Target, a PadR family transcriptional regulator from Actinomycetota: MVSRVATMVLGLLAEGERHGYDLLRDMDERGMLRWTRVSRVAVYKALARLEDEGCLTSWTEKEGNLPEKRVYALTSHGRERLKDLVYSLCASQESLRFDMPVGLAFIACLEKDEAKDALEARMVFLEKQARRLRKERDVLRGLVDDIFLDILNYEQSAYRGEMRWLRRIVDRIGDEGGA
Starting binder, a 76-residue minibinder and the first reference: MLRFEFKGLSPKDADILDNLIEELEKAADDGDEDAFNNVYNLLIKVLAYMRLKAKKEGNETAYKTADYISRFFKSL

Folding the sequences together gives this model.
């Protein structure tokens, strides 16, 4: 499995050098933490490993009486590593994984009204997420490269697809066996 | 009512920020926590991309403006 933390660290540093603790802030602000869970410890561990592998260099900077700050920059080796990581993620052969089928497989343990209520609650959540992503895409249009809008569309399509499919199941439960 | 000086930002970018800040204030006034959180997160994201664009363009004034506004909202 390709390290997502390492890829995000290298990718952000390819945009320019920055302080180590700015990396988690930038990931959070740009919505990247929706894609994978990242801790401050994981970021610093990735920085140390990548520097040991020759992908990064670092130095301290002092400005006046302020405490020294460690700045990281990508090396040419790090740029090649980033390319390999990005290619591996884009060409991934990882299977899609879904939680909903696990719930549906054993849904008979719920009363019919309970099952309907649970699925409808999920659908409300999915609709809210799809609406949020649509607004986000509309606001960001013209501010970001199209590929970032495509990522939002990718996420929105997944939410809408599940919502549409669940509607059919909820309707069937309400039909009480098609009478 | 929050007012900001949008030095270095284009009129289009300033208008985007004005609209989002108005939406944030309305959500706060309405007590709509979901709307507030959604607009807040979008505002922070917009400001992050404005800083990135300003850095790529060498526009230090726009960068400082977007940075100041972002730090203000995150301090709340």
């Amino acid at each position: 499995m390709v390290s997502r933390v390492a890829t995000m660290v290298l990718g952000l540093l390819a945009e320019g050098e920055r302080h180590g603790y700015d990396l988690l802030r930038d990931m959070d602000e740009r919505g990247m933490l929706r894609w994978t869970r990242v801790s401050r410890v994981a970021v610093y561990k990735a920085l140390a490993r990548l520097e040991d592998e020759g992908c990064l260099t670092s130095w301290t900077e002092k400005e006046g009486n302020l405490p020294e700050k460690r700045v990281y920059a990508l090396t040419s080796h790090g740029r090649e590593r980033l390319k390999d990581l990005v290619y591996s993620l884009c060409a991934s052969q990882e299977s899609l994984r879904f939680d909903m089928p696990v719930g549906l497989a054993f849904i008979a343990c719920l009363e019919k009204d309970e099952a309907k209520d649970a699925l409808e609650a999920r659908m409300v959540f999915l609709e809210k997420q799809a609406r949020r992503l649509r607004k986000e895409r509309d606001v960001l249009r013209g501010l970001v490269d199209d590929i970032f809008l495509d990522i939002l569309n990718y996420e929105q399509s997944a939410y809408r697809g599940e919502m549409r499919w669940l509607r059919r199941i909820v309707d069937r439960i309400g039909d009480e066996g098609g009478a | 009512m929050l007012r900001f000086e949008f030095k270095g930002l284009s009129p289009k970018d300033a208008d985007i920020l004005d609209n989002l800040i108005e939406e944030l204030e309305k959500a706060a006034d309405d007590g709509d926590e979901d709307a507030f959180n959604n607009v807040y997160n979008l505002l922070i994201k917009v400001l992050a991309y404005m800083r990135l664009k300003a850095k790529k363009e060498g526009n230090e004034t726009a960068y400082k403006t977007a940075d100041y506004i972002s730090r203000f909202f995150k301090s709340l």

No laboratory measurements lie behind what follows; the structures and the binding effects are all computational predictions.

**Round 1: I44P + Y49M**

Can the I44P + Y49M variant out-bind the reference? No, it is predicted to fall far short, so the reference stays as it is. Both residues sit on the binder's helix 2. I44 packs against the target's E29, and Y49 against the target's R30 and V144. With both changes in place, the model no longer places either residue reliably. Proline tends to break helices, which may be part of the trouble, but the pair can't be separated.

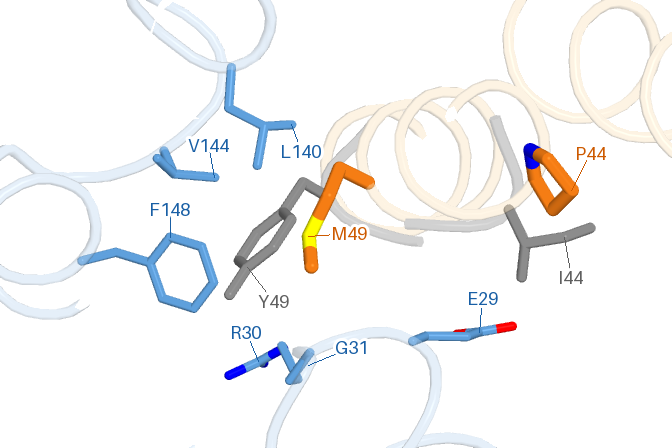
The I44P and Y49M changes, old side chains in gray and new ones in orange, with the target's E29, R30, G31, L140, V144 and F148 in blue. Only one of the repeated predictions is pictured each time, with dashes for its possible hydrogen bonds; the text counts only contacts that most of the models share.

**Round 2: L42I + K74E**

How does L42I + K74E change binding to the target? It is predicted to weaken it, and the reference is kept. On helix 2, I42 still touches the target's K135, E136 and V139, just as L42 does. On helix 3, K74 forms a salt bridge with the target's E29; E74 pairs with the target's R25 instead and sits close to E29. Two acids side by side repel, a likely cost, though L42I may contribute too.

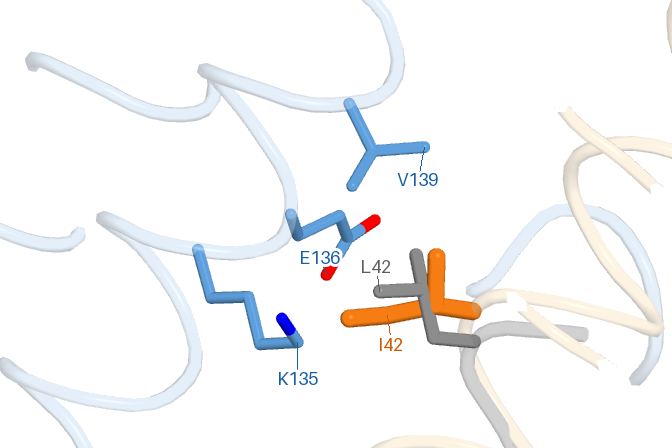
The L42I change beside the target's K135, E136 and V139.

**Round 3: D13Y + A48K**

Should D13Y + A48K go into the next reference? No; it is predicted to undermine binding. The new residues do find partners: Y13, on helix 1, packs on the target's L143 and hydrogen-bonds to the backbone of G142, while K48, on helix 2, forms salt bridges with the target's D26 and E29. But the binder shifts in its modelled position, and D34 loses its salt bridge with the target's K128, K45 its packing on R30 and V46 its packing on L143. The new contacts probably don't repay those losses.

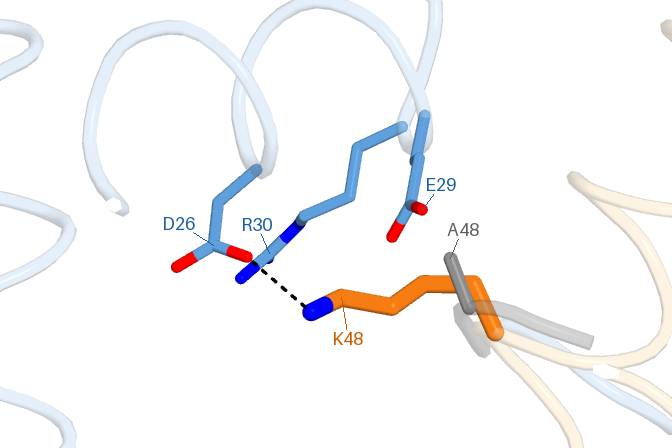
The A48K change beside the target's D26, E29 and R30.

**Round 4: I44V + A48Y**

Does binding rise after I44V + A48Y? No, it is predicted to stay about flat, and the changes are not carried forward. V44 keeps the packing on the target's E29. Y48, far larger than alanine, reaches the target's D26, E29 and R30. Meanwhile the binder's D34 loses its salt bridge with the target's K128, and Y49 its packing on R30. Gains and losses may roughly cancel.

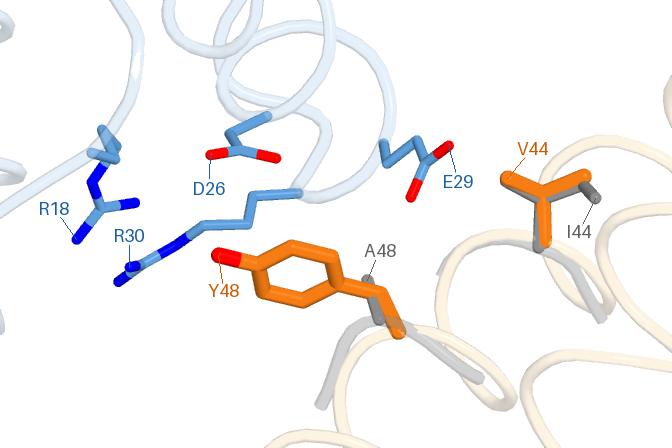
The I44V and A48Y changes beside the target's R18, D26, E29 and R30.

**Round 5: Y49F + K55R**

Is the effect of Y49F + K55R on binding an increase, a decrease or no change? A predicted increase, and both changes enter the reference. Y49 packs on the target's R30 and V144; F49 keeps those and adds L143 and F148. Phenylalanine lacks tyrosine's hydroxyl, which plausibly suits this greasy patch better. K55R, also on helix 2, stays positive and close to the target's R18, so its contacts suggest little, but its share isn't isolated.

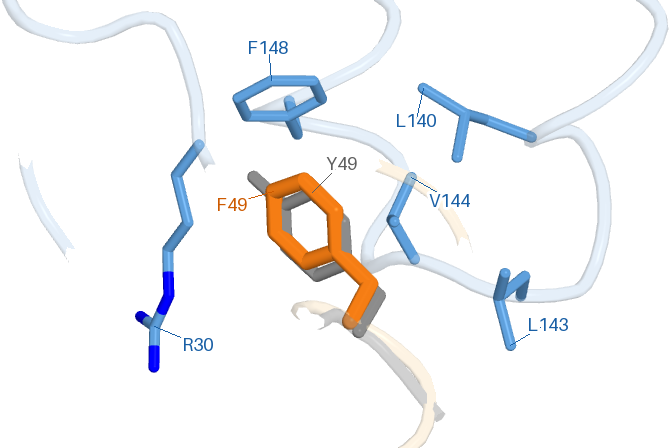
The Y49F change beside the target's R30, L140, L143, V144 and F148.

**Round 6: L52N + R71K**

Can the L52N + R71K variant out-bind the reference? No, it is predicted to fall short, and the reference stands. On helix 2, L52 packs on the target's E15 and R30; N52 hydrogen-bonds to E15 but no longer packs on R30. On helix 3, K71 keeps the positive charge that R71 holds near the target's R25. Lost nonpolar bulk at position 52 is a possible reason, though new contacts from R55 and K56 leave the picture mixed.

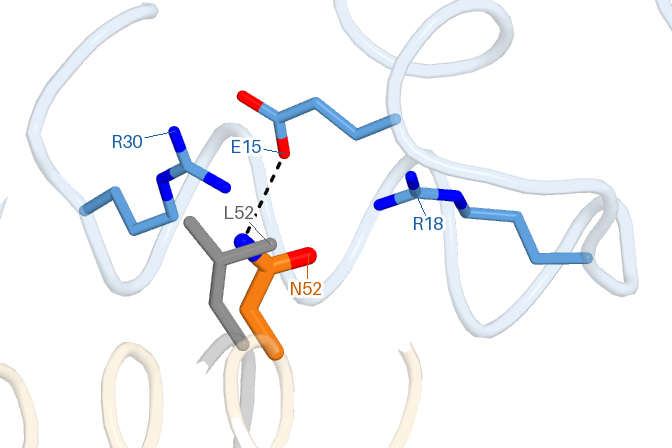
The L52N change beside the target's E15, R18 and R30.

**Round 7: D67E + F73I**

How does D67E + F73I change binding? It is predicted to strengthen it, and both changes join the reference. On helix 3, E67 keeps the salt bridge that D67 makes with the target's R25. Position 73 has no steady contact with the target before or after. Nearby, K74 now packs on the target's E29, and R71 no longer crowds R25, while R51 loses a salt bridge with D26. These small shifts don't clearly explain the gain, nor show which change brings it.

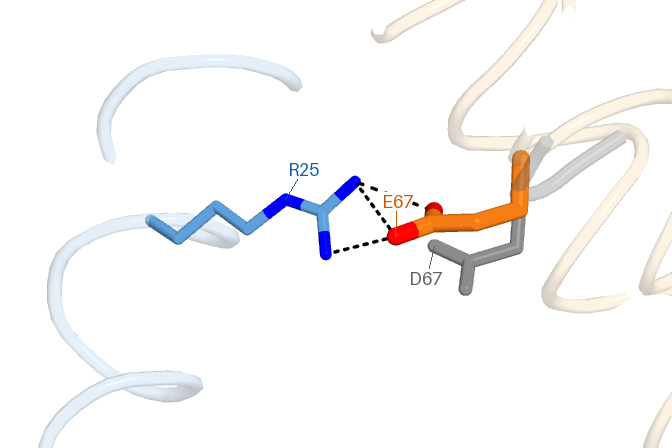
The D67E change beside the target's R25.

**Round 8: D34E + K45M**

Should D34E + K45M go into the next reference? Yes; it is predicted to boost binding, and both changes are carried forward. Both positions are on helix 2. E34 keeps D34's salt bridge with the target's K128 and also packs along it. K45 packs on the target's R30 and pairs with E136; M45 gives up that salt bridge, keeps R30 and gains F148. A longer acid and a nonpolar side chain beside F148 both look favorable, but they are tried only together.

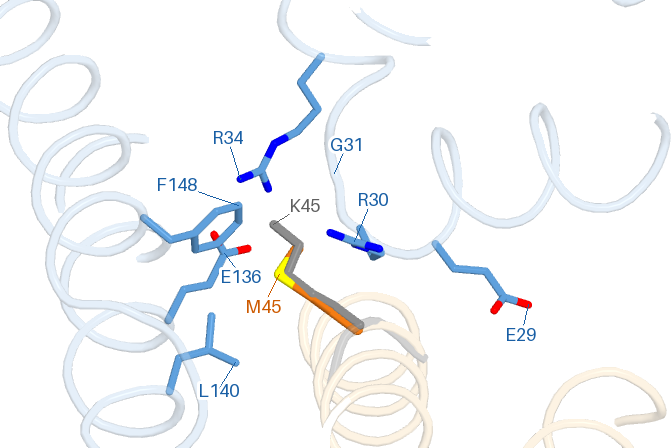
The K45M change beside the target's E29, R30, G31, R34, E136, L140 and F148.

**Round 9: E34D + V46L**

Does binding rise after E34D + V46L? No, it is predicted to fall, and the reference is unchanged. D34 keeps the salt bridge with the target's K128 but loses the packing along it. On the same helix, V46 packs on the target's L143, and the bulkier L46 also reaches V139 and L140. Since L46 gains contact, the shorter acid is one plausible culprit, though a poor fit for leucine can't be ruled out.

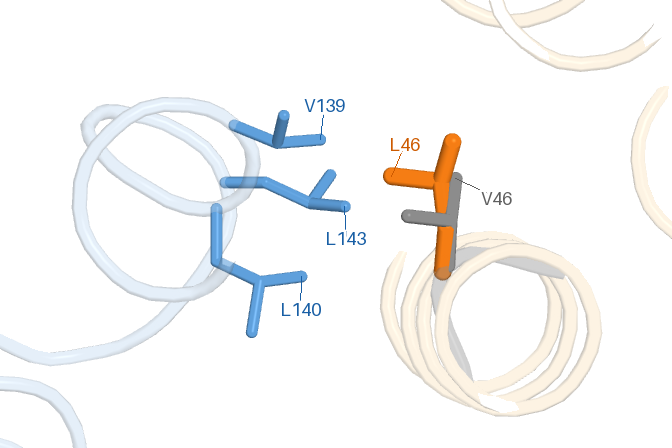
The V46L change beside the target's V139, L140 and L143.

**Round 10: L20Y + L42M**

Is the effect of L20Y + L42M on binding an increase, a decrease or no change? A large predicted decrease, so the reference holds. Y20, on helix 1, now packs on the target's V139, and M42 keeps L42's contacts with K135, E136 and V139. The damage shows elsewhere: E23 loses its salt bridge with the target's K135, and N38 its packing on R132. Bulky tyrosine may push its surroundings aside, but the pair doesn't settle that.

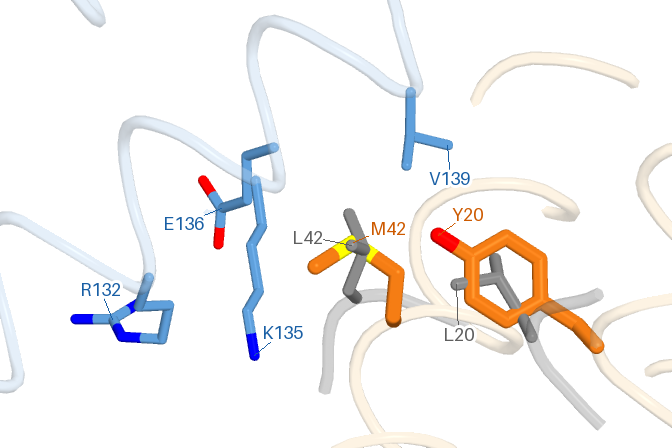
The L20Y and L42M changes beside the target's R132, K135, E136 and V139.

**Round 11: M50L + S70I**

Can the M50L + S70I variant out-bind the reference? No, it is predicted to roughly tie, and it is not adopted. On helix 2, L50 packs on the target's L143 just as M50 does, one nonpolar side chain standing in for another. On helix 3, position 70 is at the edge of the interface, and I70 makes only slight contact with the target's E29.

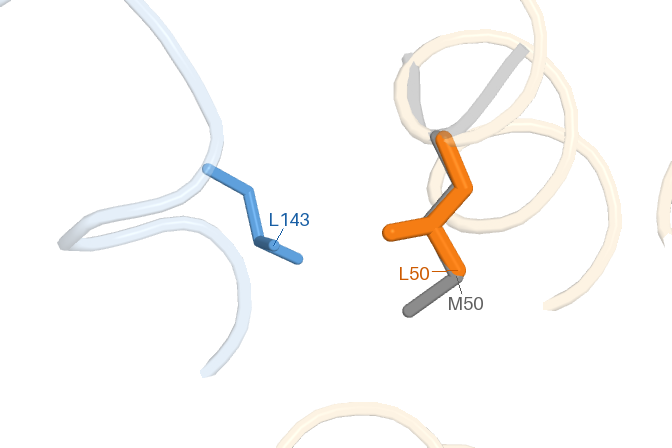
The M50L change beside the target's L143.

**Round 12: K12E + E67Y**

How does K12E + E67Y change binding? It is predicted to weaken it, and the reference stays. On helix 3, E67 holds a salt bridge with the target's R25; Y67 has no steady contact with the target at all. K12, on helix 1, only grazes the target's R141, and E12 loses even that. Swapping an acid for an uncharged residue opposite arginine is the likelier cost.

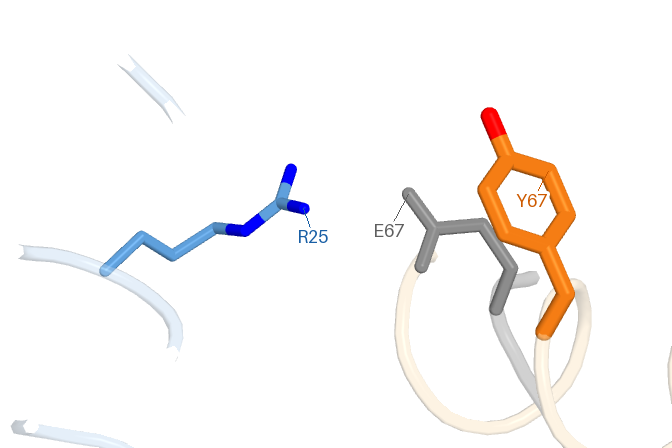
The E67Y change beside the target's R25.

**Round 13: F49M + L52Y**

Should F49M + L52Y go into the next reference? No; it is predicted to undermine binding badly. M49 still packs on the target's R30, V144 and F148, as F49 does, and Y52 packs on E15. Yet E34 loses its packing on the target's K128, N38 its packing on R132, and E67 its salt bridge with R25. Losing the aromatic ring at 49 may matter, but the contacts there don't show it.

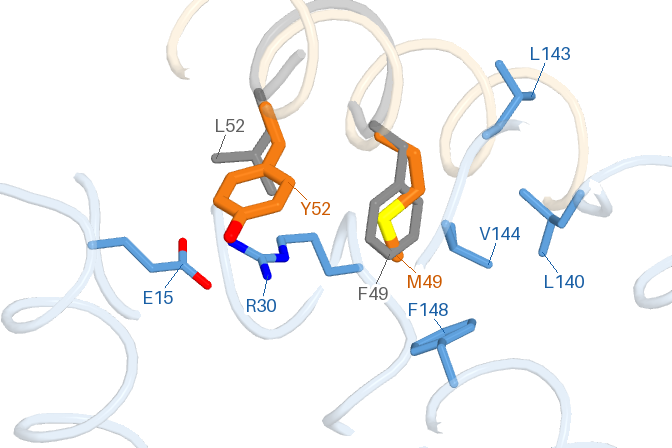
The F49M and L52Y changes beside the target's E15, R30, L140, L143, V144 and F148.

**Round 14: R51W + L52H**

Does binding rise after R51W + L52H? No, it is predicted to fall steeply, and the reference remains. On helix 2, R51 forms a salt bridge with the target's E29 despite sitting near the positive R25. W51 has no steady contact with the target, and H52 packs on R30. Losing the positive charge opposite E29 is a plausible main cost, with L52H's part unresolved.

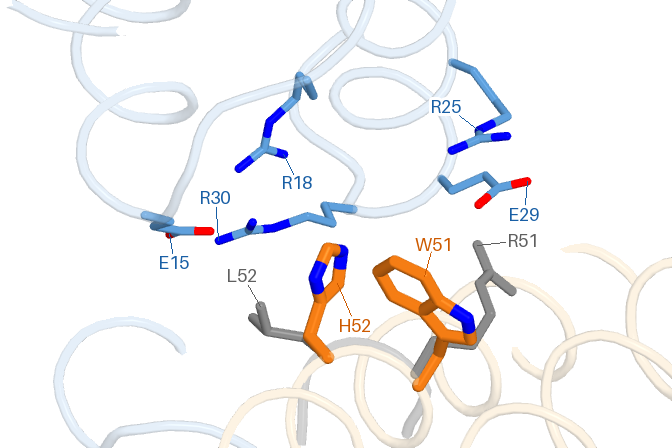
The R51W and L52H changes beside the target's E15, R18, R25, E29 and R30.

**Round 15: L42I + R51I**

Is the effect of L42I + R51I on binding an increase, a decrease or no change? A large predicted decrease, so nothing is carried forward. I51 makes no steady contact with the target, so R51's salt bridge with E29 disappears again. I42 keeps the target's K135 and E136 but drops V139. The missing charge at 51 is again a likely contributor.

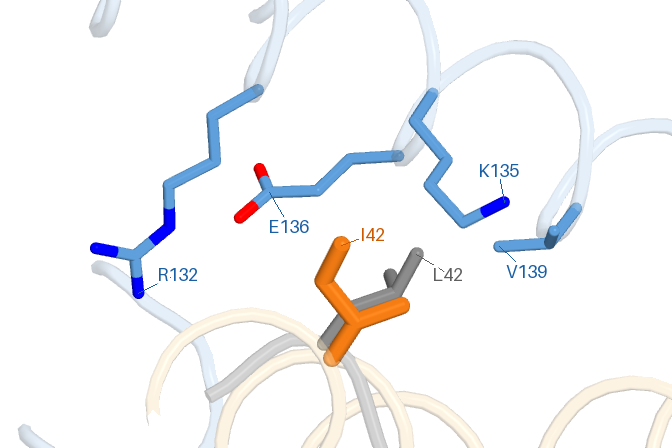
The L42I change beside the target's R132, K135, E136 and V139.

**Round 16: E23I + E34Q**

Can the E23I + E34Q variant out-bind the reference? No, it is predicted to fall far short. E23, on helix 1, forms a salt bridge with the target's K135, and E34 forms one with K128. I23 has no steady contact with the target, and Q34 only grazes K128. Both changes remove a negative charge facing a lysine, which probably accounts for much of the loss.

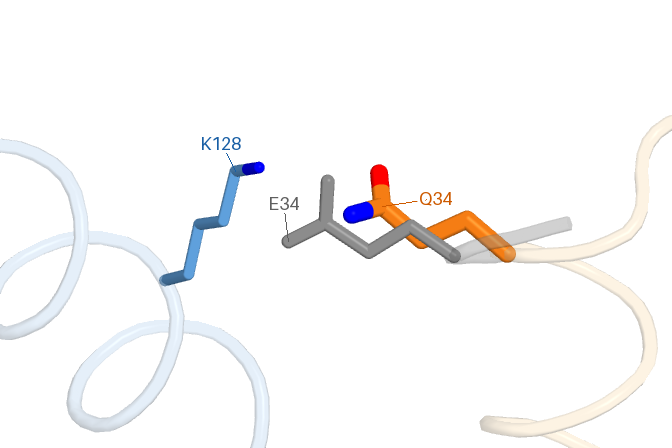
The E34Q change beside the target's K128.

**The final design**

The best design is the reference set in round 8. It carries Y49F, K55R, D67E, F73I, D34E and K45M, and is predicted to bind far better than the starting binder.

Final binder: MLRFEFKGLSPKDADILDNLIEELEKAADDGDEEAFNNVYNLLIMVLAFMRLKARKEGNETAYKTAEYISRFIKSL

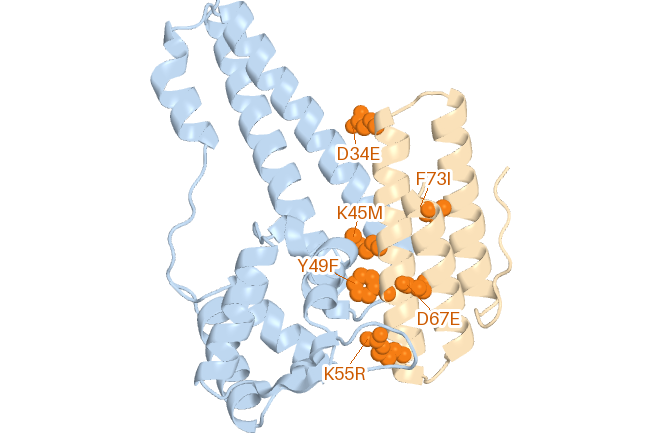
The whole final complex, target in pale blue and binder in pale orange, with the side chains that differ from the start as orange spheres.

**What this target wants from a binder**

The predictions favor a helix 2 that presents a nonpolar face, ringed by well-placed charges. Position 49 looks best as phenylalanine, against the target's R30, V144 and F148; both methionine variants do badly, though always with a partner change. Methionine at 45 suits the same area, and at 50 methionine and leucine seem interchangeable. At 44, isoleucine or valine appears to serve; proline is best avoided. Leucine is the safer choice at 42 and 52, since every pair that replaces it loses, though none isolates it.

Around that face, the predictions favor acids at 23, 34 and 67, facing the target's K135, K128 and R25, with glutamate preferred at 34. They favor bases at 51 and 74, facing E29. Avoid swapping these charges for neutral side chains, or placing an acid at 74. And treat a new contact with caution: several variants gain one and are still predicted to bind worse.